The site on this ABM domain-containing protein from Eggerthellaceae mixes two kinds of chemistry. Methionine, phenylalanine, proline and aliphatic side chains lie among lysines and acidic residues, so a binder has to cover nonpolar surface without stranding the neighboring charges. The binder here was a nanobody, numbered sequentially along its chain, as was the target. All structures and binding effects described are model predictions, and experiments might show something different.

Target sequence: MIKVVANHVVLESRIDEFLEAGRQMIEASSNDVGNVHYTLNKNVQRGNEFAIIEMWESQEALAAHMESDHFKKYAPLMGSMLVEEPAIDVYEEV

Starting nanobody: QVQLQESGGGLVQAGGSLRLSCAASGRTEDIFDMGWFRQAPGKEREFVAAISLRSGSTNYADSVKGRFTISRDNAKNTVYLQMNSLKPEDTAVYYCAALGFLSGGQYSAYWGQGTQVTVSS

Structure prediction before any mutation:
């Protein structure tokens, strides 16, 4: 079981645009083979920070997700709206 | 670590054609996807086309299907966008984008500076 936390610090002026792209990414990615969980989450203290929290059955499922049409469409768009590079951490359960 | 340089933009009449190029340099060995996005004045940046560098599979926005073709020359680390039957609504800055693998299942996205395409009626 692979867990991913992808934190995005979004440009204040681009939040609505980011959330719309994010909604479409979430909808499509939740149907990817081997996806267990895929949600977009707002930081409760910092309103311009949003984390995608993901759970995948395997590393292979995660790799396949990154080759999907929706990932290739929306990941670059979402990345273009940030203050800085996204902070992506990948975990295995212990 | 990856730099993208677009070229081939310009002014063209409706019905005409242009070919855009995007050359990748730097740490290119981990790039797994390259594509094109565009942004017209006052509009959001939108997806145009992408090609997987691992499988060669292509994906297109509905608005360009049948008119635009994306391709890659692996030896030159370059992707092309052949744009045919151009319409005034294709007028935009066209941006090259790439996705590269990092360790541990992570990725990074890279962007070029953009090239202007103007389609006159």

Each variant was compared with the parent sequence, meaning the best design up to that point.

## Variant 1: CDR2 and CDR3

S52R/A97L strongly underperformed in silico and was discarded. In the parent sequence, S52 hydrogen-bonded to target E67, while A97 only grazed target P76. The variant could not be placed reliably. Arginine might have complemented E67 in charge, but either enlarged side chain may have crowded the interface.

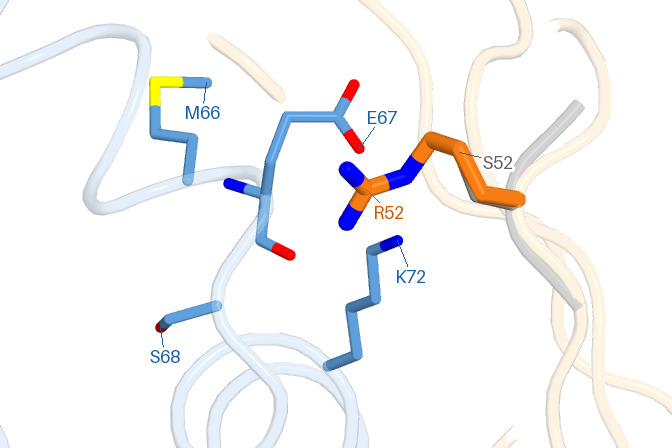
S52R laid onto the earlier pose near target M66, E67 and K72, with the old side chain gray, the new one orange and target residues blue. In every panel, a dashed line is a polar contact in that particular model; a bond that most other predictions lack is treated as absent in the text.

## Variant 2: CDR3

G105L left predicted affinity about the same and was not kept. Glycine had brushed target M66 and V90, whereas leucine packed against target L62. Elsewhere, binder R54 lost its salt bridge to target E67 and binder L99 lost contact with target K72, possibly offsetting the new packing.

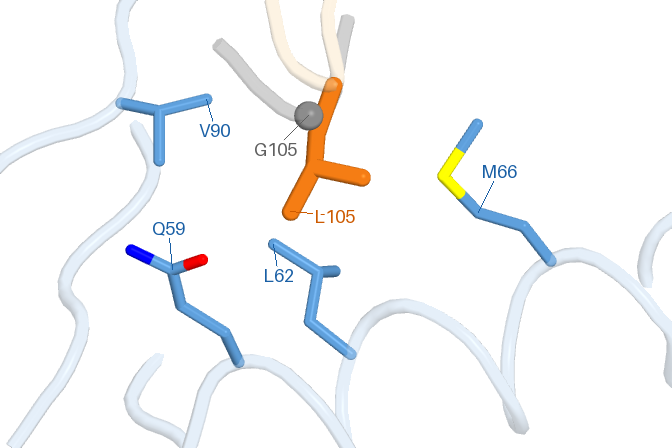
G105L with target L62, M66 and V90.

## Variant 3: CDR1 and CDR3

The predicted effect of D33Y/Y107N was strongly negative. D33 had formed a salt bridge with target K72, and Y107 had covered target M66, F71, A75 and I88. No dependable binding mode remained. Small, polar asparagine seemed a poor cover for that nonpolar patch, although the tyrosine at 33 may also have contributed.

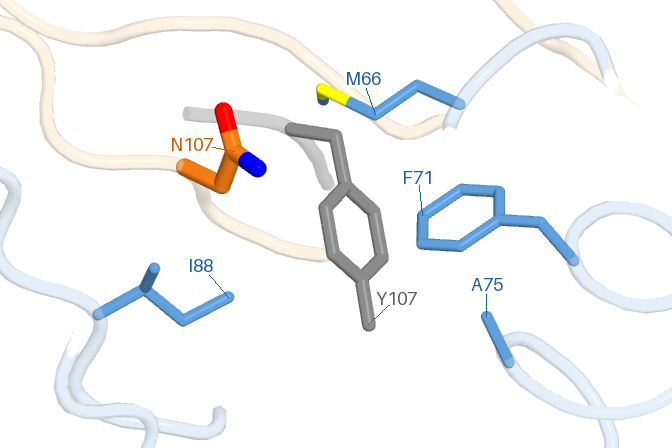
Y107N with target M66, F71, A75 and I88.

## Variant 4: CDR1 and CDR3

D33F/A109I was predicted to bind much more tightly and became the parent sequence. Position 33 gave up its salt bridge to target K72, and the phenylalanine packed against target F71, K72 and P76. Where A109 had only skimmed target P76, isoleucine packed on both A75 and P76.

Binder A50 also gained packing on target K72. The R54 salt bridge to target E67 disappeared, as did the contacts of binder F37 with target K73 and binder L99 with target K72. Better nonpolar coverage apparently outweighed the lost charge pairs, though neither edit could be credited alone.

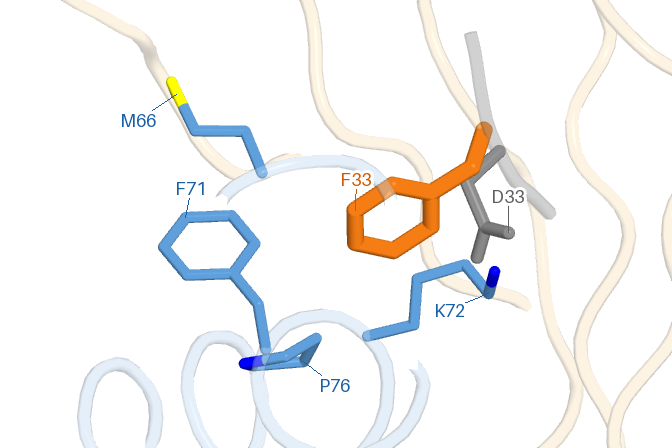
D33F with target M66, F71, K72 and P76.

## Variant 5: CDR1

F33W was expected to reduce affinity sharply, so phenylalanine stayed. Its ring had rested against target F71, K72 and P76, but with tryptophan no convincing complex formed. Since this was the only edit, the result suggested that the space could not accommodate the larger indole.

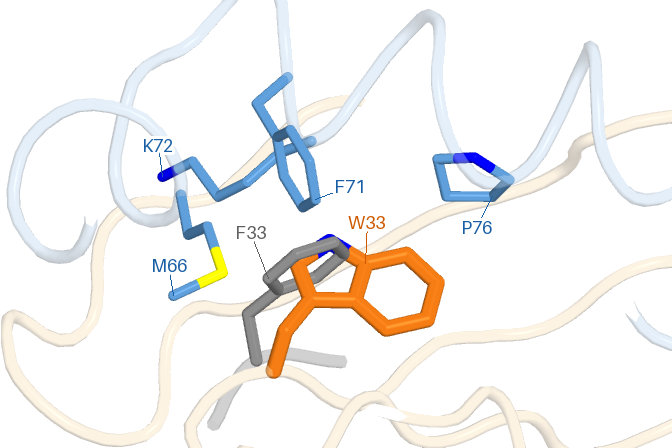
F33W with target M66, F71, K72 and P76.

## Variant 6: CDR2 and CDR3

S55A/G105R fell far below the parent sequence in silico, and its placement was uncertain. S55 and G105 had made only marginal contact with target E67 and V90, respectively. Leucine had been tolerated at 105, so arginine's charge or length beside nonpolar surface was a plausible problem, but losing the serine hydroxyl could not be excluded.

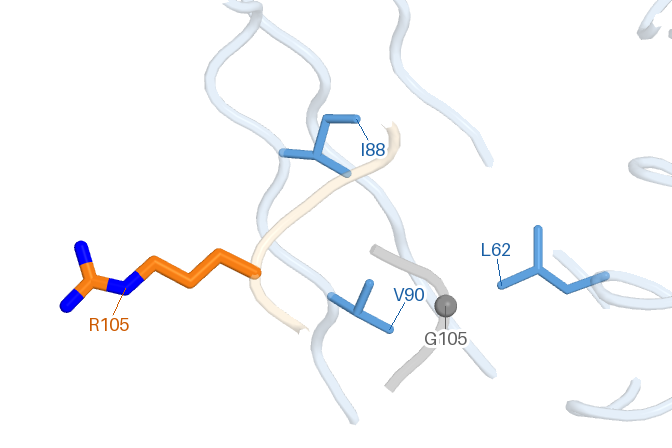
G105R laid onto the earlier pose near target L62, I88 and V90.

## Variant 7: CDR1

F32I outperformed the parent sequence in silico and was carried forward. Phenylalanine had packed on target M66 and E67, which isoleucine scarcely reached. Meanwhile, binder N59 gained a hydrogen bond to the backbone of target D69. The smaller side chain may have let the neighboring loops settle better, so that less contact at one position helped the whole interface.

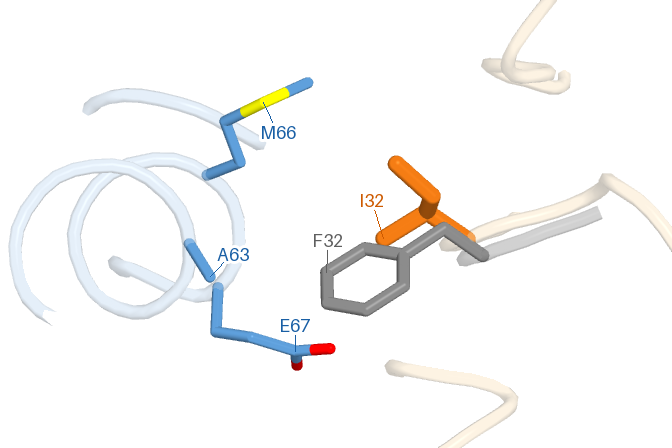
F32I with target A63, M66 and E67.

## Variant 8: CDR3

On the new parent sequence, G105L had essentially no predicted effect and was not retained. Leucine replaced glycine's faint contacts with target I88 and V90 by packing on L62 and V90. The contacts did not explain why this brought no gain.

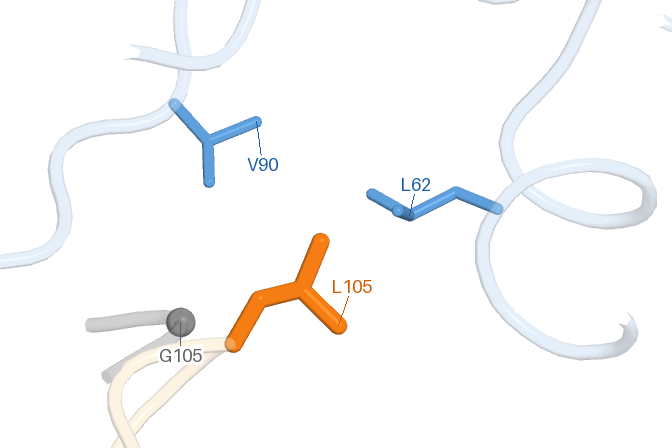
G105L with target L62 and V90.

## Variant 9: CDR3

S108T/I109E was predicted to bind far more weakly. S108 had hydrogen-bonded to E85 in a target loop, and I109 had packed on target P76. The variant found no reliable orientation. Threonine retained a hydroxyl, making glutamate the likelier culprit, as it would put a charge against proline and near acidic E85. The edits were not tested separately.

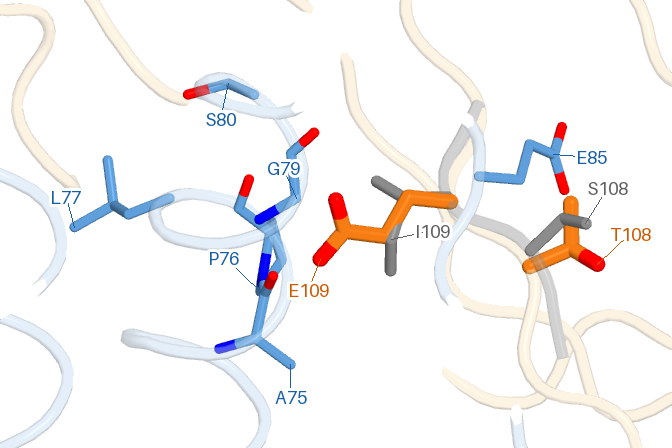
S108T/I109E laid onto the earlier pose near target A75, P76 and E85.

## Variant 10: CDR3

Predicted binding barely moved with Q106T, and the parent sequence stood. Glutamine had both packed on I88, in a target strand, and hydrogen-bonded to its backbone. Threonine kept only the packing, suggesting that the hydrogen bond was dispensable.

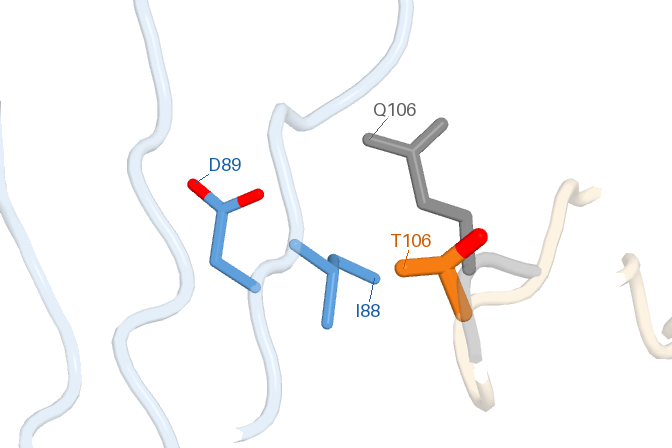
Q106T with target I88 and D89.

## Variant 11: CDR3

G100V/Q106T performed about as well as the parent sequence in silico and was set aside. Neither glycine nor valine at 100 engaged the target consistently, and T106 again kept the packing on target I88 without the hydrogen bond. Binder F101 lost its packing on target M66, at no evident net cost.

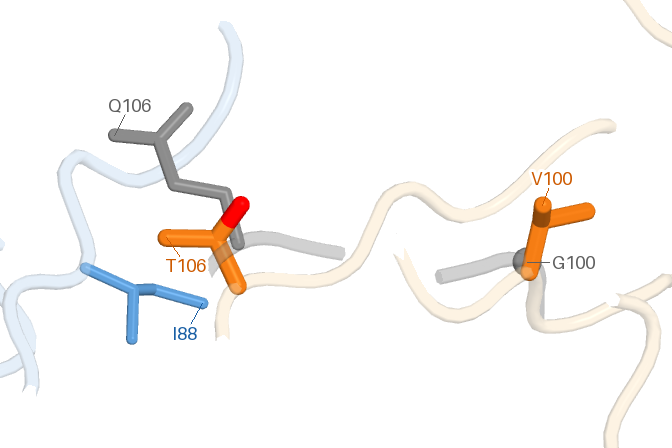
G100V/Q106T with target I88.

## Variant 12: CDR3

The predicted effect of L102R/Q106T was neutral, so neither edit was adopted. T106 packed on target I88 as before. Position 102 made no lasting target contact as leucine or arginine, which probably explained why it tolerated a new charge.

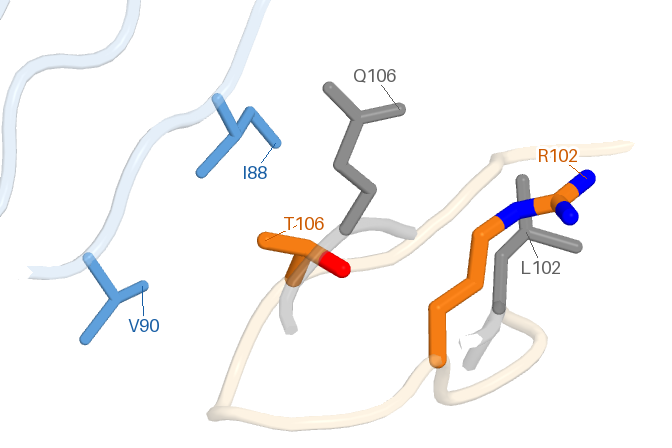
L102R/Q106T with target I88 and V90.

## Variant 13: CDR2 and CDR3

N59R/I109V was expected to lower affinity greatly, and the variant had no well-defined binding mode. N59 had packed on target D69 and hydrogen-bonded to its backbone, while I109 had covered target P76. Arginine may have been too long for that backbone bond and unwelcome near target K72 and K73. Valine may also have left P76 less well covered.

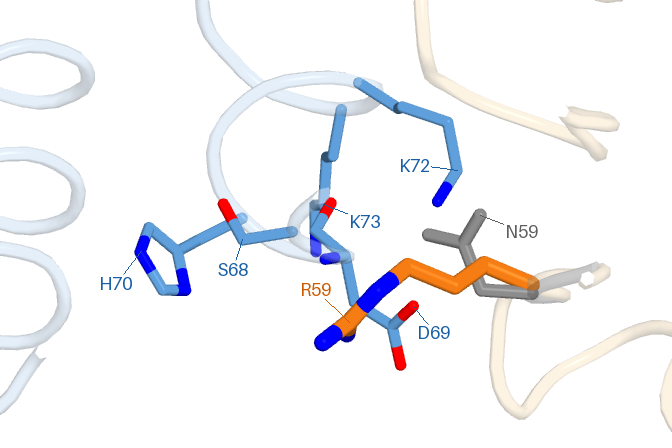
N59R laid onto the earlier pose near target D69, K72 and K73.

## Variant 14: CDR1 and CDR3

I32D/F101Y underperformed by a wide margin in silico. Aspartate lost the light contacts that I32 had made with target M66 and E67. Y101 preserved the packing on M66 and added a hydrogen bond to its backbone. Repulsion between D32 and target E67, or the cost of desolvating the new hydroxyl, may have outweighed that bond.

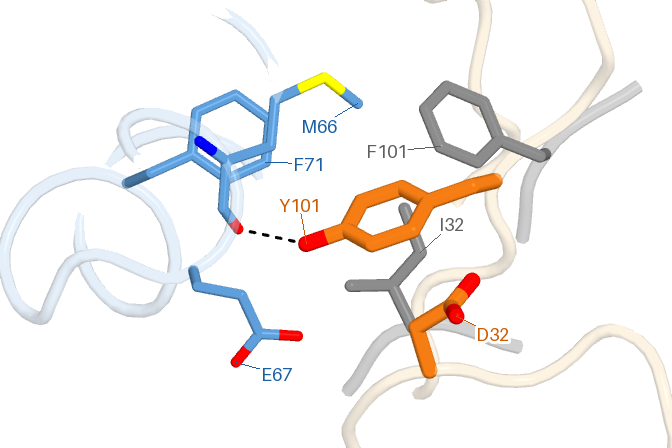
I32D/F101Y with target M66, E67 and F71.

## Variant 15: CDR2 and CDR3

R54K/Y107F was predicted to bind more weakly and was dropped. Lysine, like arginine, hardly reached target E67, and F107 retained the packing on target M66, F71 and I88. Binder S55 gained a hydrogen bond to E67, but binder Q106 lost both its hydrogen bond and its packing at I88. Since Q106T had tolerated losing the bond alone, the lost packing or a shift in CDR3 seemed the likelier cause.

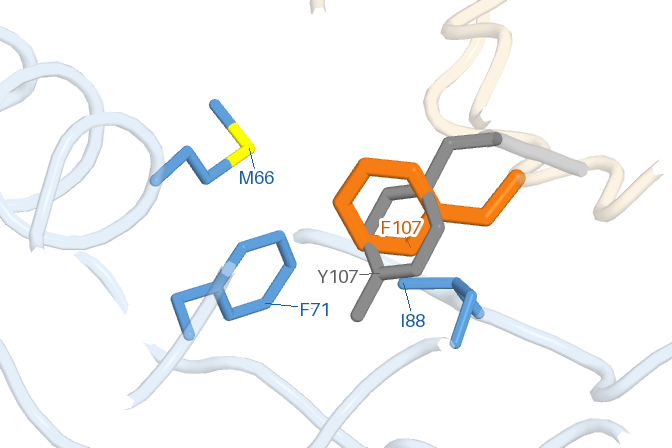
Y107F with target M66, F71 and I88.

## Variant 16: CDR2

S57D made no appreciable difference to predicted affinity and was not kept. Serine had lain at the fringe of target E67 and K72, and aspartate only brushed K72. No salt bridge formed, so the position was perhaps too peripheral to exploit the opposite charge.

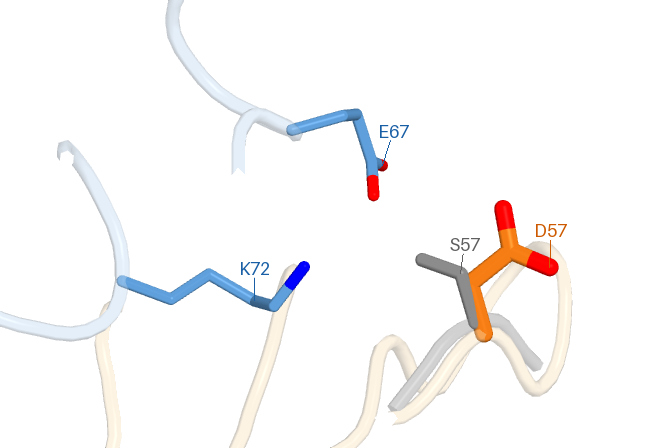
S57D with target E67 and K72.

## Variant 17: CDR1 and CDR3

For F33I/F101Y, the predicted effect was strongly negative. I33 still packed on target F71 and K72 but no longer on P76. Y101 kept the packing on target M66, and binder S55 gained a hydrogen bond to target E67. Reduced coverage of P76 was a plausible cause, but F101Y had now appeared in two poor variants and may have shared responsibility.

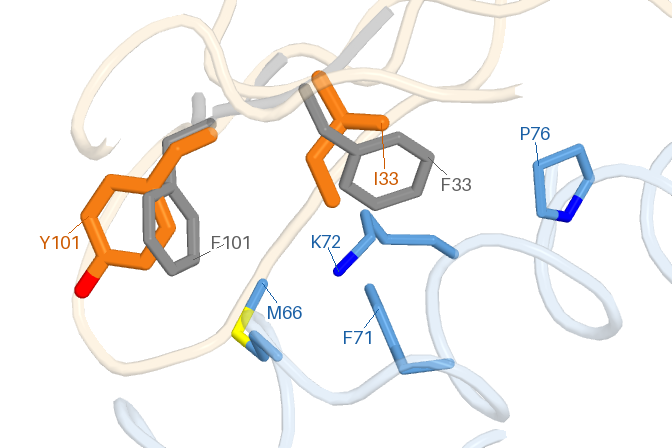
F33I/F101Y with target M66, F71, K72 and P76.

## Variant 18: CDR2 and CDR3

S52R/Y107D did much worse in silico, yielding no trustworthy pose. It replaced the serine that hydrogen-bonded to target E67 and the ring that covered target M66, F71 and I88. Aspartate would be costly to bury on that patch, but S52R had also been part of an earlier poor variant, so either edit could have been responsible.

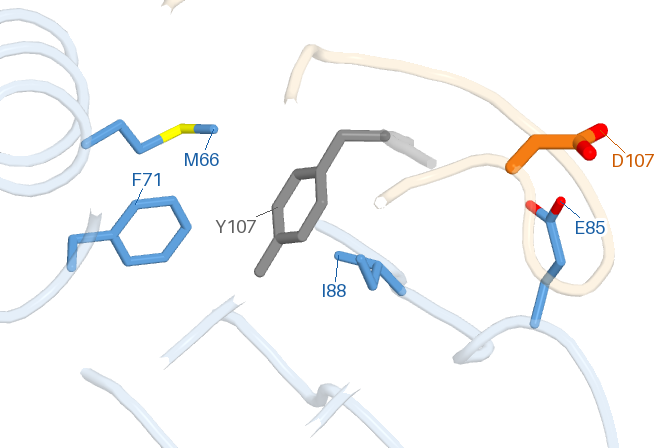
Y107D laid onto the earlier pose near target M66, F71, E85 and I88.

## Variant 19: CDR1 and CDR2

Much weaker binding was predicted for F33Y/R54D, and its position on the target was unresolved. F33 had packed on target F71, K72 and P76, and R54 had lain at the edge of target E67. Tyrosine's hydroxyl may not have fitted a space that also excluded tryptophan, while aspartate may have repelled E67.

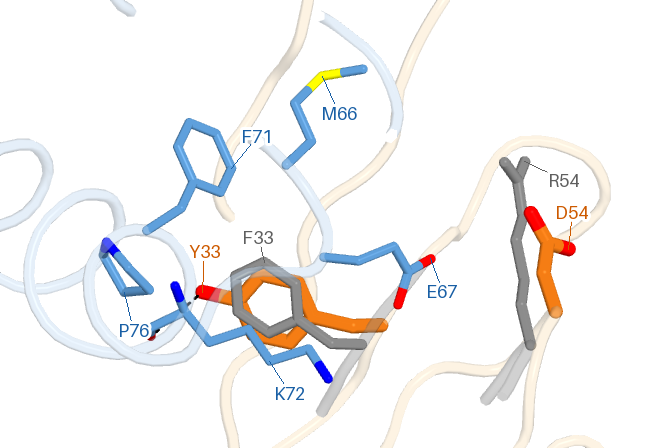
F33Y/R54D with target M66, E67, F71, K72 and P76.

## The final design

The best design overall was variant 7, carrying F32I/D33F/A109I. It was predicted to bind much more tightly than the starting nanobody, with a confidently modelled interface.

Final sequence: QVQLQESGGGLVQAGGSLRLSCAASGRTEDIIFMGWFRQAPGKEREFVAAISLRSGSTNYADSVKGRFTISRDNAKNTVYLQMNSLKPEDTAVYYCAALGFLSGGQYSIYWGQGTQVTVSS

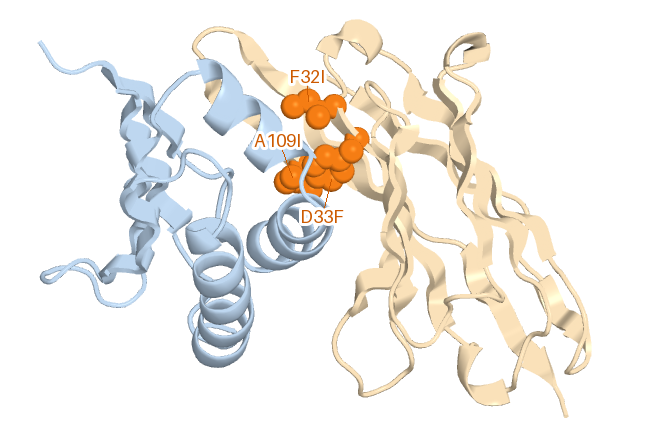
The final complex, with the target pale blue, the binder pale orange and side chains that differ from the start as orange spheres.

## What the predictions favored

The predictions favored closely fitted nonpolar coverage of the target's helical M66, F71 and P76 and its strand residue I88. Binder F33 spanned F71, K72 and P76, with I109 on P76, L99 on F71, F101 on M66, and Y107 across M66, F71 and I88. Framework residues F37, F47 and W111 extended the packing over target K73, P76, L77 and S80. Phenylalanine fared best at binder position 33, and isoleucine was preferred to phenylalanine at 32.

Around this core, the favored design used short, neutral polar side chains: S52 for target E67, N59 for the D69 backbone and S108 for E85. The starting salt bridges proved expendable, and binder positions 100, 102 and 57, along with leucine at 105 and threonine at 106, offered tolerance without gain. Binder E44 remained close to the like-charged target E17 and was never varied.

The clearest edit to avoid was tryptophan at 33. The predictions also argued against tyrosine at 33 or 101, small polar residues at 107, acids at 32, 54 or 109, and arginine at 52, 59 or 105, although each of these was seen only alongside another edit.